The binder covered a largely helical face of a STAS domain-containing protein from an unclassified Streptomyces. On this face, small residues and exposed aliphatic side chains formed a patch bordered by arginines and acidic loop residues. Nothing was measured at the bench, and every structure and outcome here came from computational prediction.

Target sequence: MDWLRVSSRRHKGWTVVEVSGELDVATRNQLGDHLEEVIAAHTPARVVLDMSQLEFCDASGLSVLVAAHHAAKDRQGQLRLVCPQRRIRRLLQITELSDVMPVFDTVAQATATVQDREEEVLQPWPHLEGN

Starting minibinder, 88 residues: MEELEEIRILMRLFNIILDKAMEIIEEKDEDEDDEEELEEVKEFFRMNSRALSSFIRAMDSNKGDGAFSKDRAELKEKAEKLKELLRN

In silico complex, binder last:
Amino acid sequence: MDWLRVSSRRHKGWTVVEVSGELDVATRNQLGDHLEEVIAAHTPARVVLDMSQLEFCDASGLSVLVAAHHAAKDRQGQLRLVCPQRRIRRLLQITELSDVMPVFDTVAQATATVQDREEEVLQPWPHLEGN
Amino acid sequence: MEELEEIRILMRLFNIILDKAMEIIEEKDEDEDDEEELEEVKEFFRMNSRALSSFIRAMDSNKGDGAFSKDRAELKEKAEKLKELLRN
């Protein structure tokens, strides 16, 4: 029997959704329902899906990620993926989902960039001694 | 409404997988390093074969939905062609 466990927590302005087990046609709605809930909870909807504990994932299981991506964008946010497993990462590449949703190796990497991008300032002054 | 969008998503995902798989198989005679890619195609087919079969069966049972009839026929044809190519 296919199984899936889903949980979530807040981390650095992101909702980190952790998923483990098998993501397929039998279990995908459990993940889809949880993603829908956490996306609706915040605007902007900043969500990281941590897939690092998945044991199996097929294309039917991935269909919920497309819907979640669109839902997050509708809430001025984004969905990022954590997927260190080579097989699942390759599936994301072949299906072109990695072109749409950023994929990282760790949650730390996935949650690091929002603040850096928002706070990065172009050098405003060619300001030197001896003006 | 939700069901139609799910069908569209799955149709796209499976077509991309099947198109890529057939592309790799059709190029095997042009590149002697294709043994690794062929094994990758076989692995992806094994990973996704149950899901693809289930989706095709679900489409066959949904008679009267004209919006996807051409897409269903094309996907089914690609799936059968890929199965035959991988039997060798």

In the starting model, I9, L10, L13, F14, I16, I17 and K20 of the binder's first helix lay across target A59, S60, S63, V66, I94, T95 and L97. From its second helix, F44 rested against target R90, L91 and I94, and N48 hydrogen-bonded to the target A59 backbone. Salt bridges ringed this core. Every mutation was made in the binder, and each candidate was compared with the baseline, the best design up to that point.

K20N made predicted binding no different. The first-helix lysine had leaned on target I94, whereas the asparagine hydrogen-bonded to the I94 backbone and to target E96. Polar bonds replaced a nonpolar contact in what seemed an even trade, and the baseline stayed.

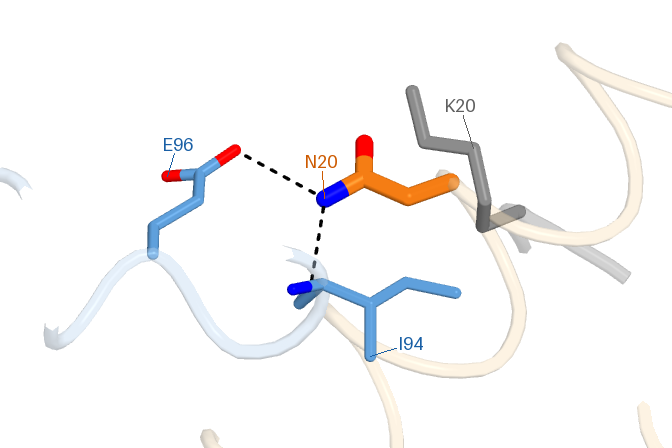
K20N beside target I94 and E96, with the old side chain gray, the new one orange and target residues blue. Each close-up shows one of several predicted models, with close polar atoms joined by dashes; the text counts only contacts that most of the models share.

M47D was flagged as probably neutral for predicted affinity. The second-helix methionine had only grazed target F56, C57, D58 and R87, and the aspartate formed a salt bridge with R87. Exposed ion pairs often gain little over solvation by water, which may have applied here. It was not kept.

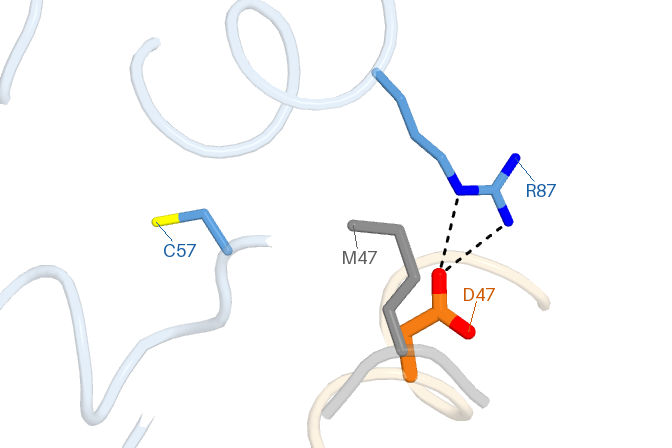
M47D with target C57 and R87.

E43Q/M47H was predicted to leave the binder less able to bind. H47 met target F56 and hydrogen-bonded to the target C57 backbone, but neutral Q43 gave up the glutamate's packing and salt bridge with target R87. That loss plausibly outweighed the new contacts, though neither mutation was tested alone.

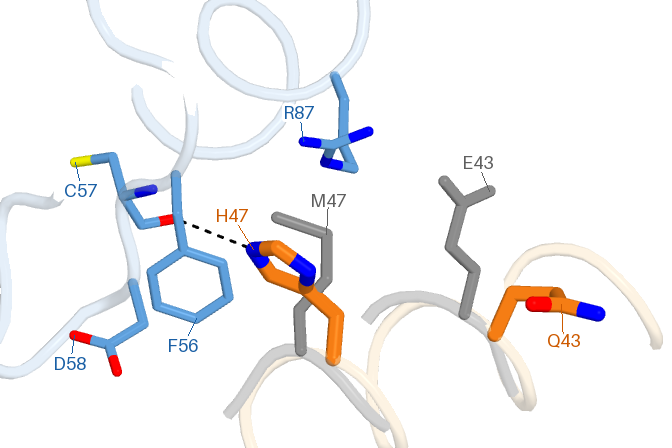
E43Q/M47H near target F56, C57, D58 and R87.

A67E performed on par with the baseline in the model. This binder loop position had no lasting contact with the target as either alanine or glutamate, so the added charge had no evident partner. The alanine stayed.

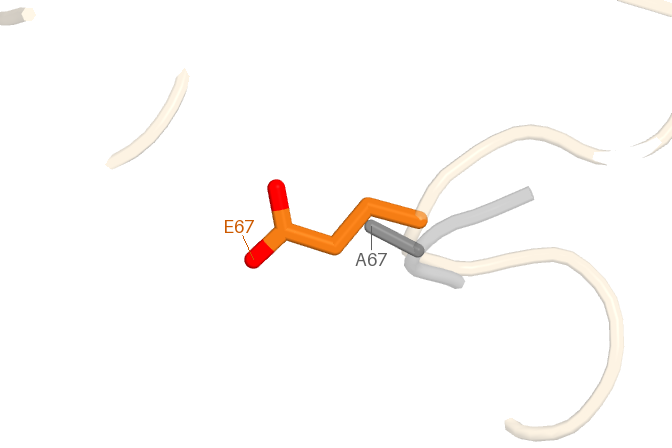
A67E, with no target residue near enough to draw.

For L13A/K20Y/E40R/A51L, predicted binding went sharply downward. The variant could not be placed reliably, leaving only the old contacts to reason from. L13 had filled the center of the patch against target A59, S63, T95 and L97, a space alanine could hardly occupy. E40R also put a positive charge where glutamate had paired with target R90. Either could have hurt, as could the larger residues at 20 and 51.

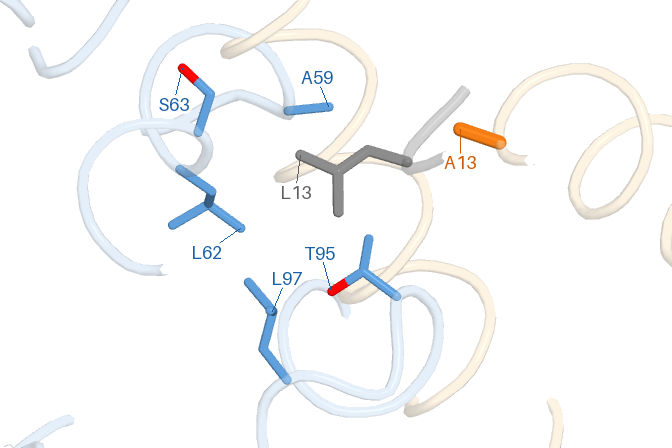
L13A overlaid on the baseline pose, with target A59, L62, S63, T95 and L97.

With E40L/M47K, the binder was expected to be a far looser partner, and its docking became uncertain. Leucine removed the salt bridge to target R90, while lysine brought a positive charge near target R87. Both shifts probably suited this arginine-rich edge poorly.

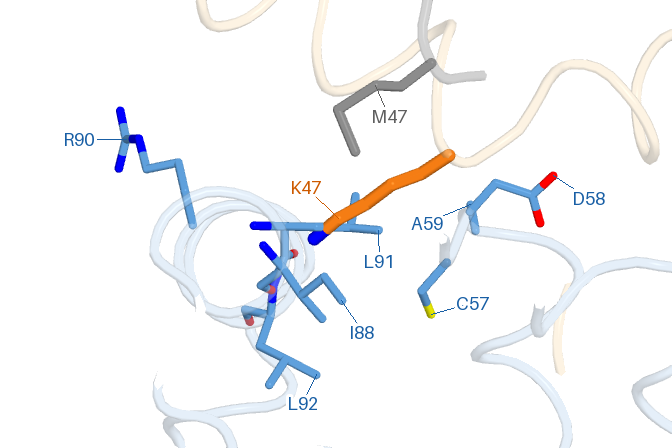
M47K overlaid on the baseline pose, with target residues including C57, D58, R90 and L91.

F14W made predicted binding weaker. Tryptophan touched target A59 just as phenylalanine had, so the larger ring found no new partner, and binder E43 stopped packing against target R87. The extra bulk may have nudged the helices, but the contacts offered no firm explanation.

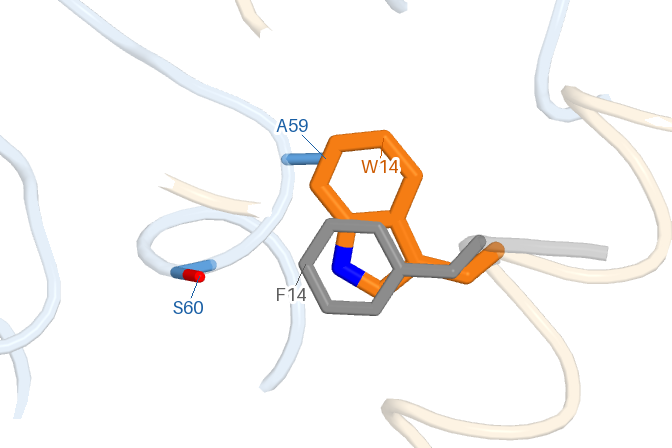
F14W next to target A59 and S60.

R12M/I16N/I17L/S54H was flagged for a predicted affinity gain and became the baseline. M12 exchanged a salt bridge with target E96 for nonpolar contact with target V66. N16 kept the isoleucine's contact with target T95, hydrogen-bonded to its backbone and reached E96. L17 extended from T95 to target I94, while H54 only brushed target V25. Binder E43 again lost its packing against target R87. Broader nonpolar coverage and the backbone bond were plausible reasons for the gain, but no single mutation could be credited.

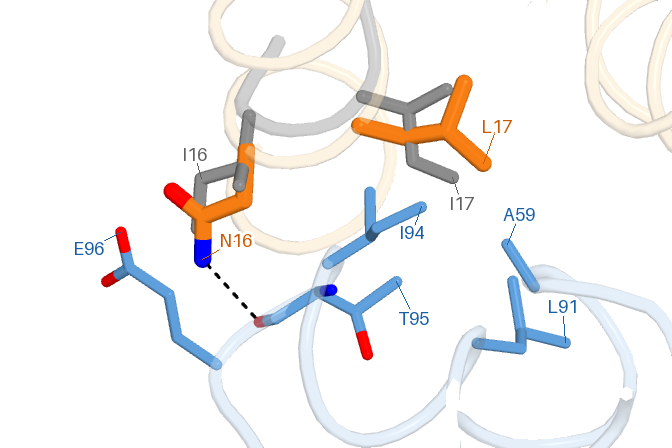
I16N and I17L with target A59, L91, I94, T95 and E96.

M12I/A51H was predicted to leave the binder far less able to bind, with no dependable placement. Branched isoleucine may not have reached target V66 as flexible methionine had. Histidine may also have crowded target D58 and S60, which the small A51 had skimmed in the starting model.

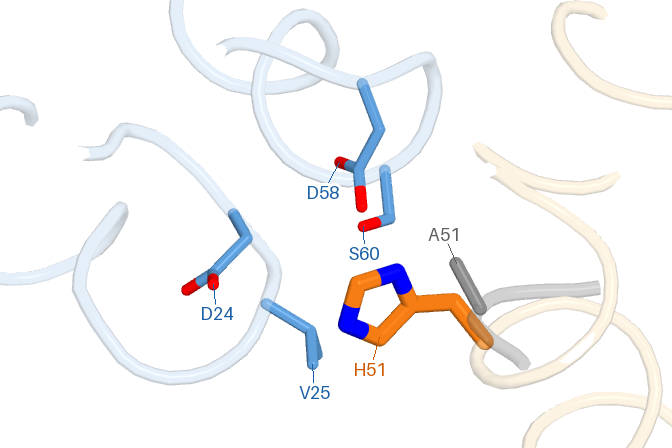
A51H near target D24, V25, D58 and S60.

L13V/I24Y/M47A/N48Y performed far worse than the baseline in the model, and its position on the target was unresolved. Valine shortened the leucine that had touched target L62, S63 and L97, and alanine cut back the methionine lying against target F56 and R87. Tyrosines replaced both the peripheral I24 and the asparagine bonded to the target A59 backbone. Cavities and crowding could both have contributed.

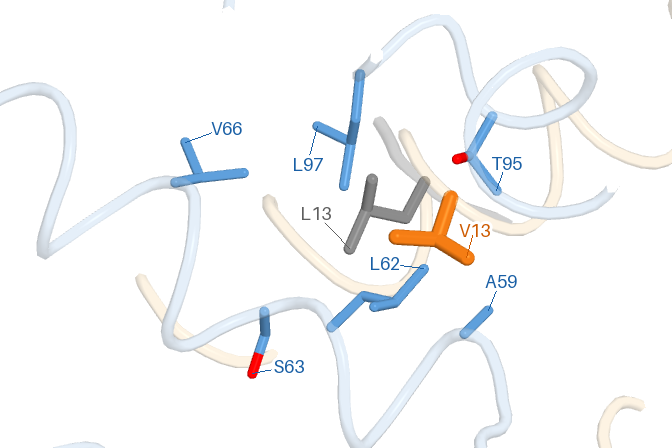
L13V overlaid on the baseline pose, with target A59, L62, S63, V66, T95 and L97.

For K28L/M47D, predicted binding moved upward, and both mutations entered the baseline. D47 kept the methionine's contact with target F56 and formed a salt bridge with target R87. Binder loop position 28 stayed clear of the target before and after. The aspartate offered the visible explanation, but it had been neutral alone in the starting design, so the altered background or L28 may have mattered.

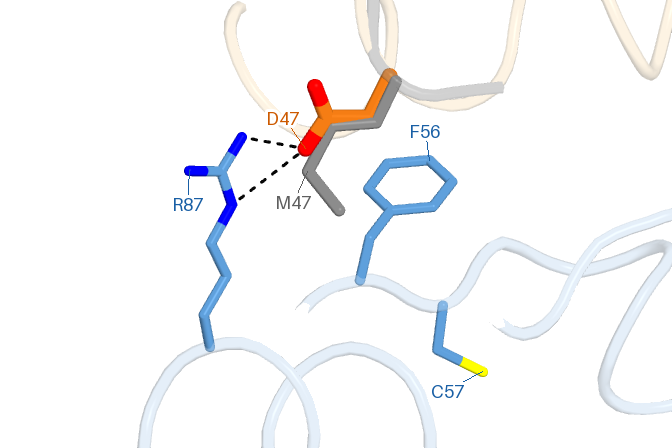
M47D with target F56, C57 and R87.

With I9Y/L10N/F14S/E40D, the binder was expected to be a much looser partner, and no trustworthy complex emerged. I9, L10 and F14 had together covered target A59, S60, S63 and V66. A bulky tyrosine and two small polar residues probably disrupted that nonpolar strip, while aspartate shortened the acid's reach toward target R90.

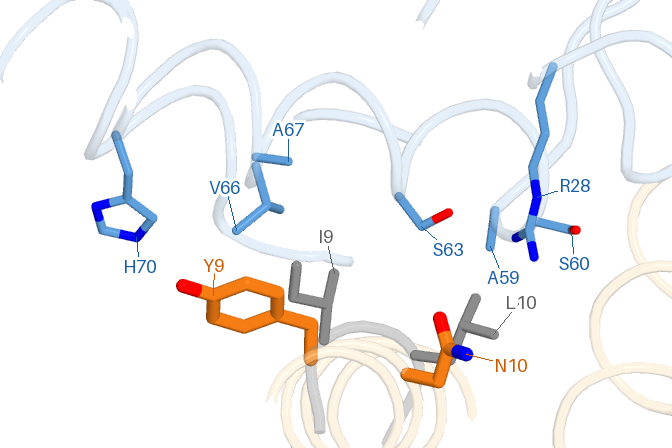
I9Y and L10N facing target residues including S60, S63, V66 and A67.

E6A/L17Y/I24V/E40Q made predicted binding far weaker and left the binding mode in doubt. Alanine removed the salt bridge to target R28, and glutamine neutralized the acid near target R90. Tyrosine may have been too large where L17 had met target I94, while valine trimmed a residue that scarcely reached I94. These effects could not be separated.

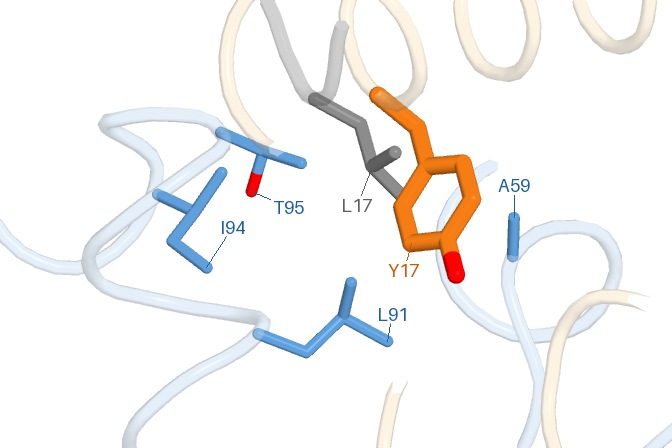
L17Y with target A59, L91, I94 and T95.

K20N, made on the current baseline, was flagged for a predicted affinity gain and was carried forward. The asparagine again hydrogen-bonded to the target I94 backbone and to target E96, but this time it also retained the lysine's packing against I94. Binder F44 lost a contact with target R87. The mutation had been neutral at first, so its value apparently depended on context, perhaps on N16 and L17 a helical turn away.

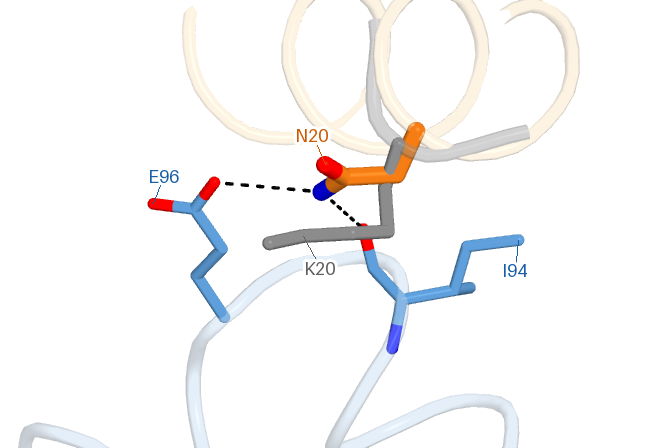
K20N beside target I94 and E96.

N20I was predicted to leave the binder far less able to bind. Isoleucine still touched target I94 but could not hydrogen-bond to its backbone or to target E96. Binder E40 and E43 also drew away from target R90 and R87, respectively. In this background, nonpolar contact alone seemed a poor substitute for the amide.

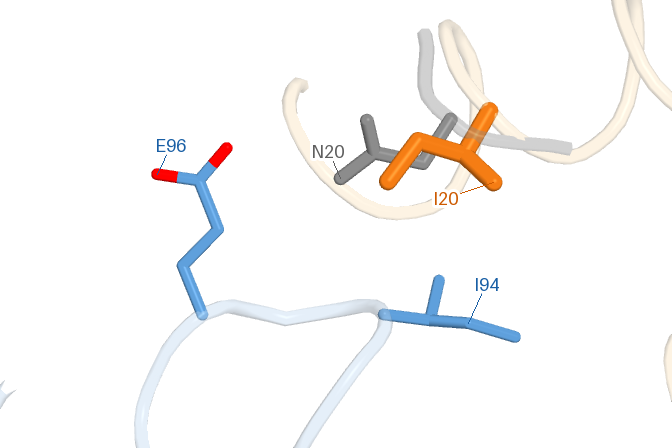
N20I beside target I94 and E96.

M12F/E43K/F44K/N48R performed far worse than the baseline in the model and could not be docked with confidence. Three new positive charges faced the region around target R87 and R90, making repulsion likely. The mutations also removed the F44 ring from target R90, L91 and I94, replaced the asparagine bonded to the target A59 backbone, and set a rigid ring where M12 had met target V66.

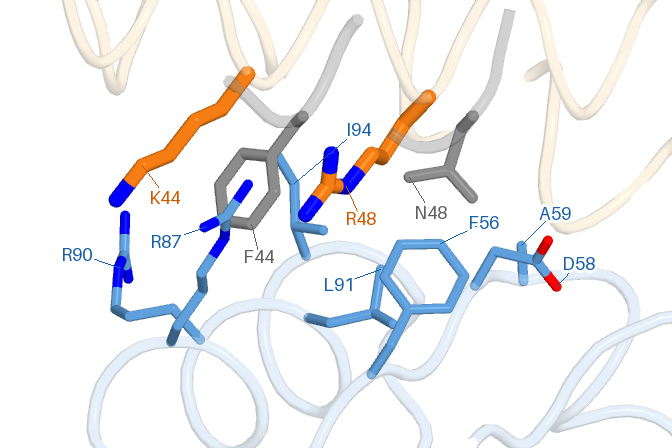
F44K and N48R overlaid on the baseline pose, with target residues including D58, R87, R90 and I94.

For M1H/A21W, predicted binding went downward. Position 1 stayed off the target, while tryptophan pressed against target I94, which A21 had only grazed. Binder F44 regained contact with target R87, but binder E40 lost its packing against target R90. The added bulk may have shifted the second helix, though the contacts did not settle the cause.

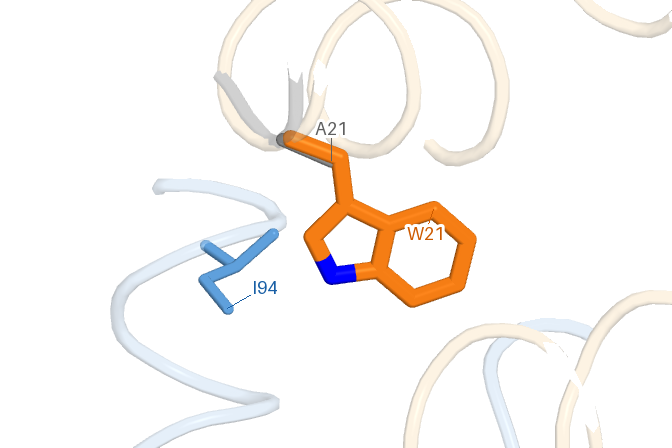
A21W beside target I94.

The best design carried R12M/I16N/I17L/K20N/K28L/M47D/S54H. It was predicted to bind far better than the start, with a confidently modelled interface.

Final sequence: MEELEEIRILMMLFNNLLDNAMEIIEELDEDEDDEEELEEVKEFFRDNSRALSHFIRAMDSNKGDGAFSKDRAELKEKAEKLKELLRN

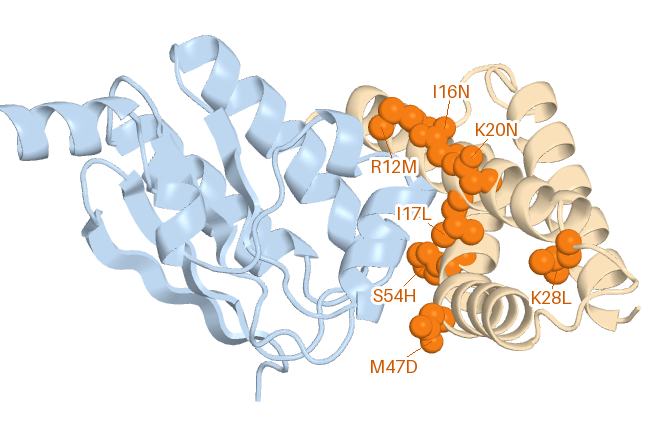
The final complex, with the target pale blue, the binder pale orange and side chains changed from the start as orange spheres.

Overall, the predictions favored a nonpolar strip of binder I9, L10, M12, L13, F14 and L17 over the target patch spanning A59, S63, V66, I94 and L97, with binder F44 against target R90, L91 and I94. They favored short amides at binder positions 16, 20 and 48, hydrogen-bonded to the backbones of target T95, I94 and A59, respectively. Around the rim they favored acids, with binder E6 facing target R28 and binder E36, E40, E43 and D47 facing target R86, R87 and R90.

The predictions disfavored tryptophan at binder position 14 and isoleucine at 20. Candidates that shrank L13, enlarged A21 or A51, or put positive charge opposite the target's arginines also fared poorly, although those changes always came with other mutations and their individual costs remained uncertain.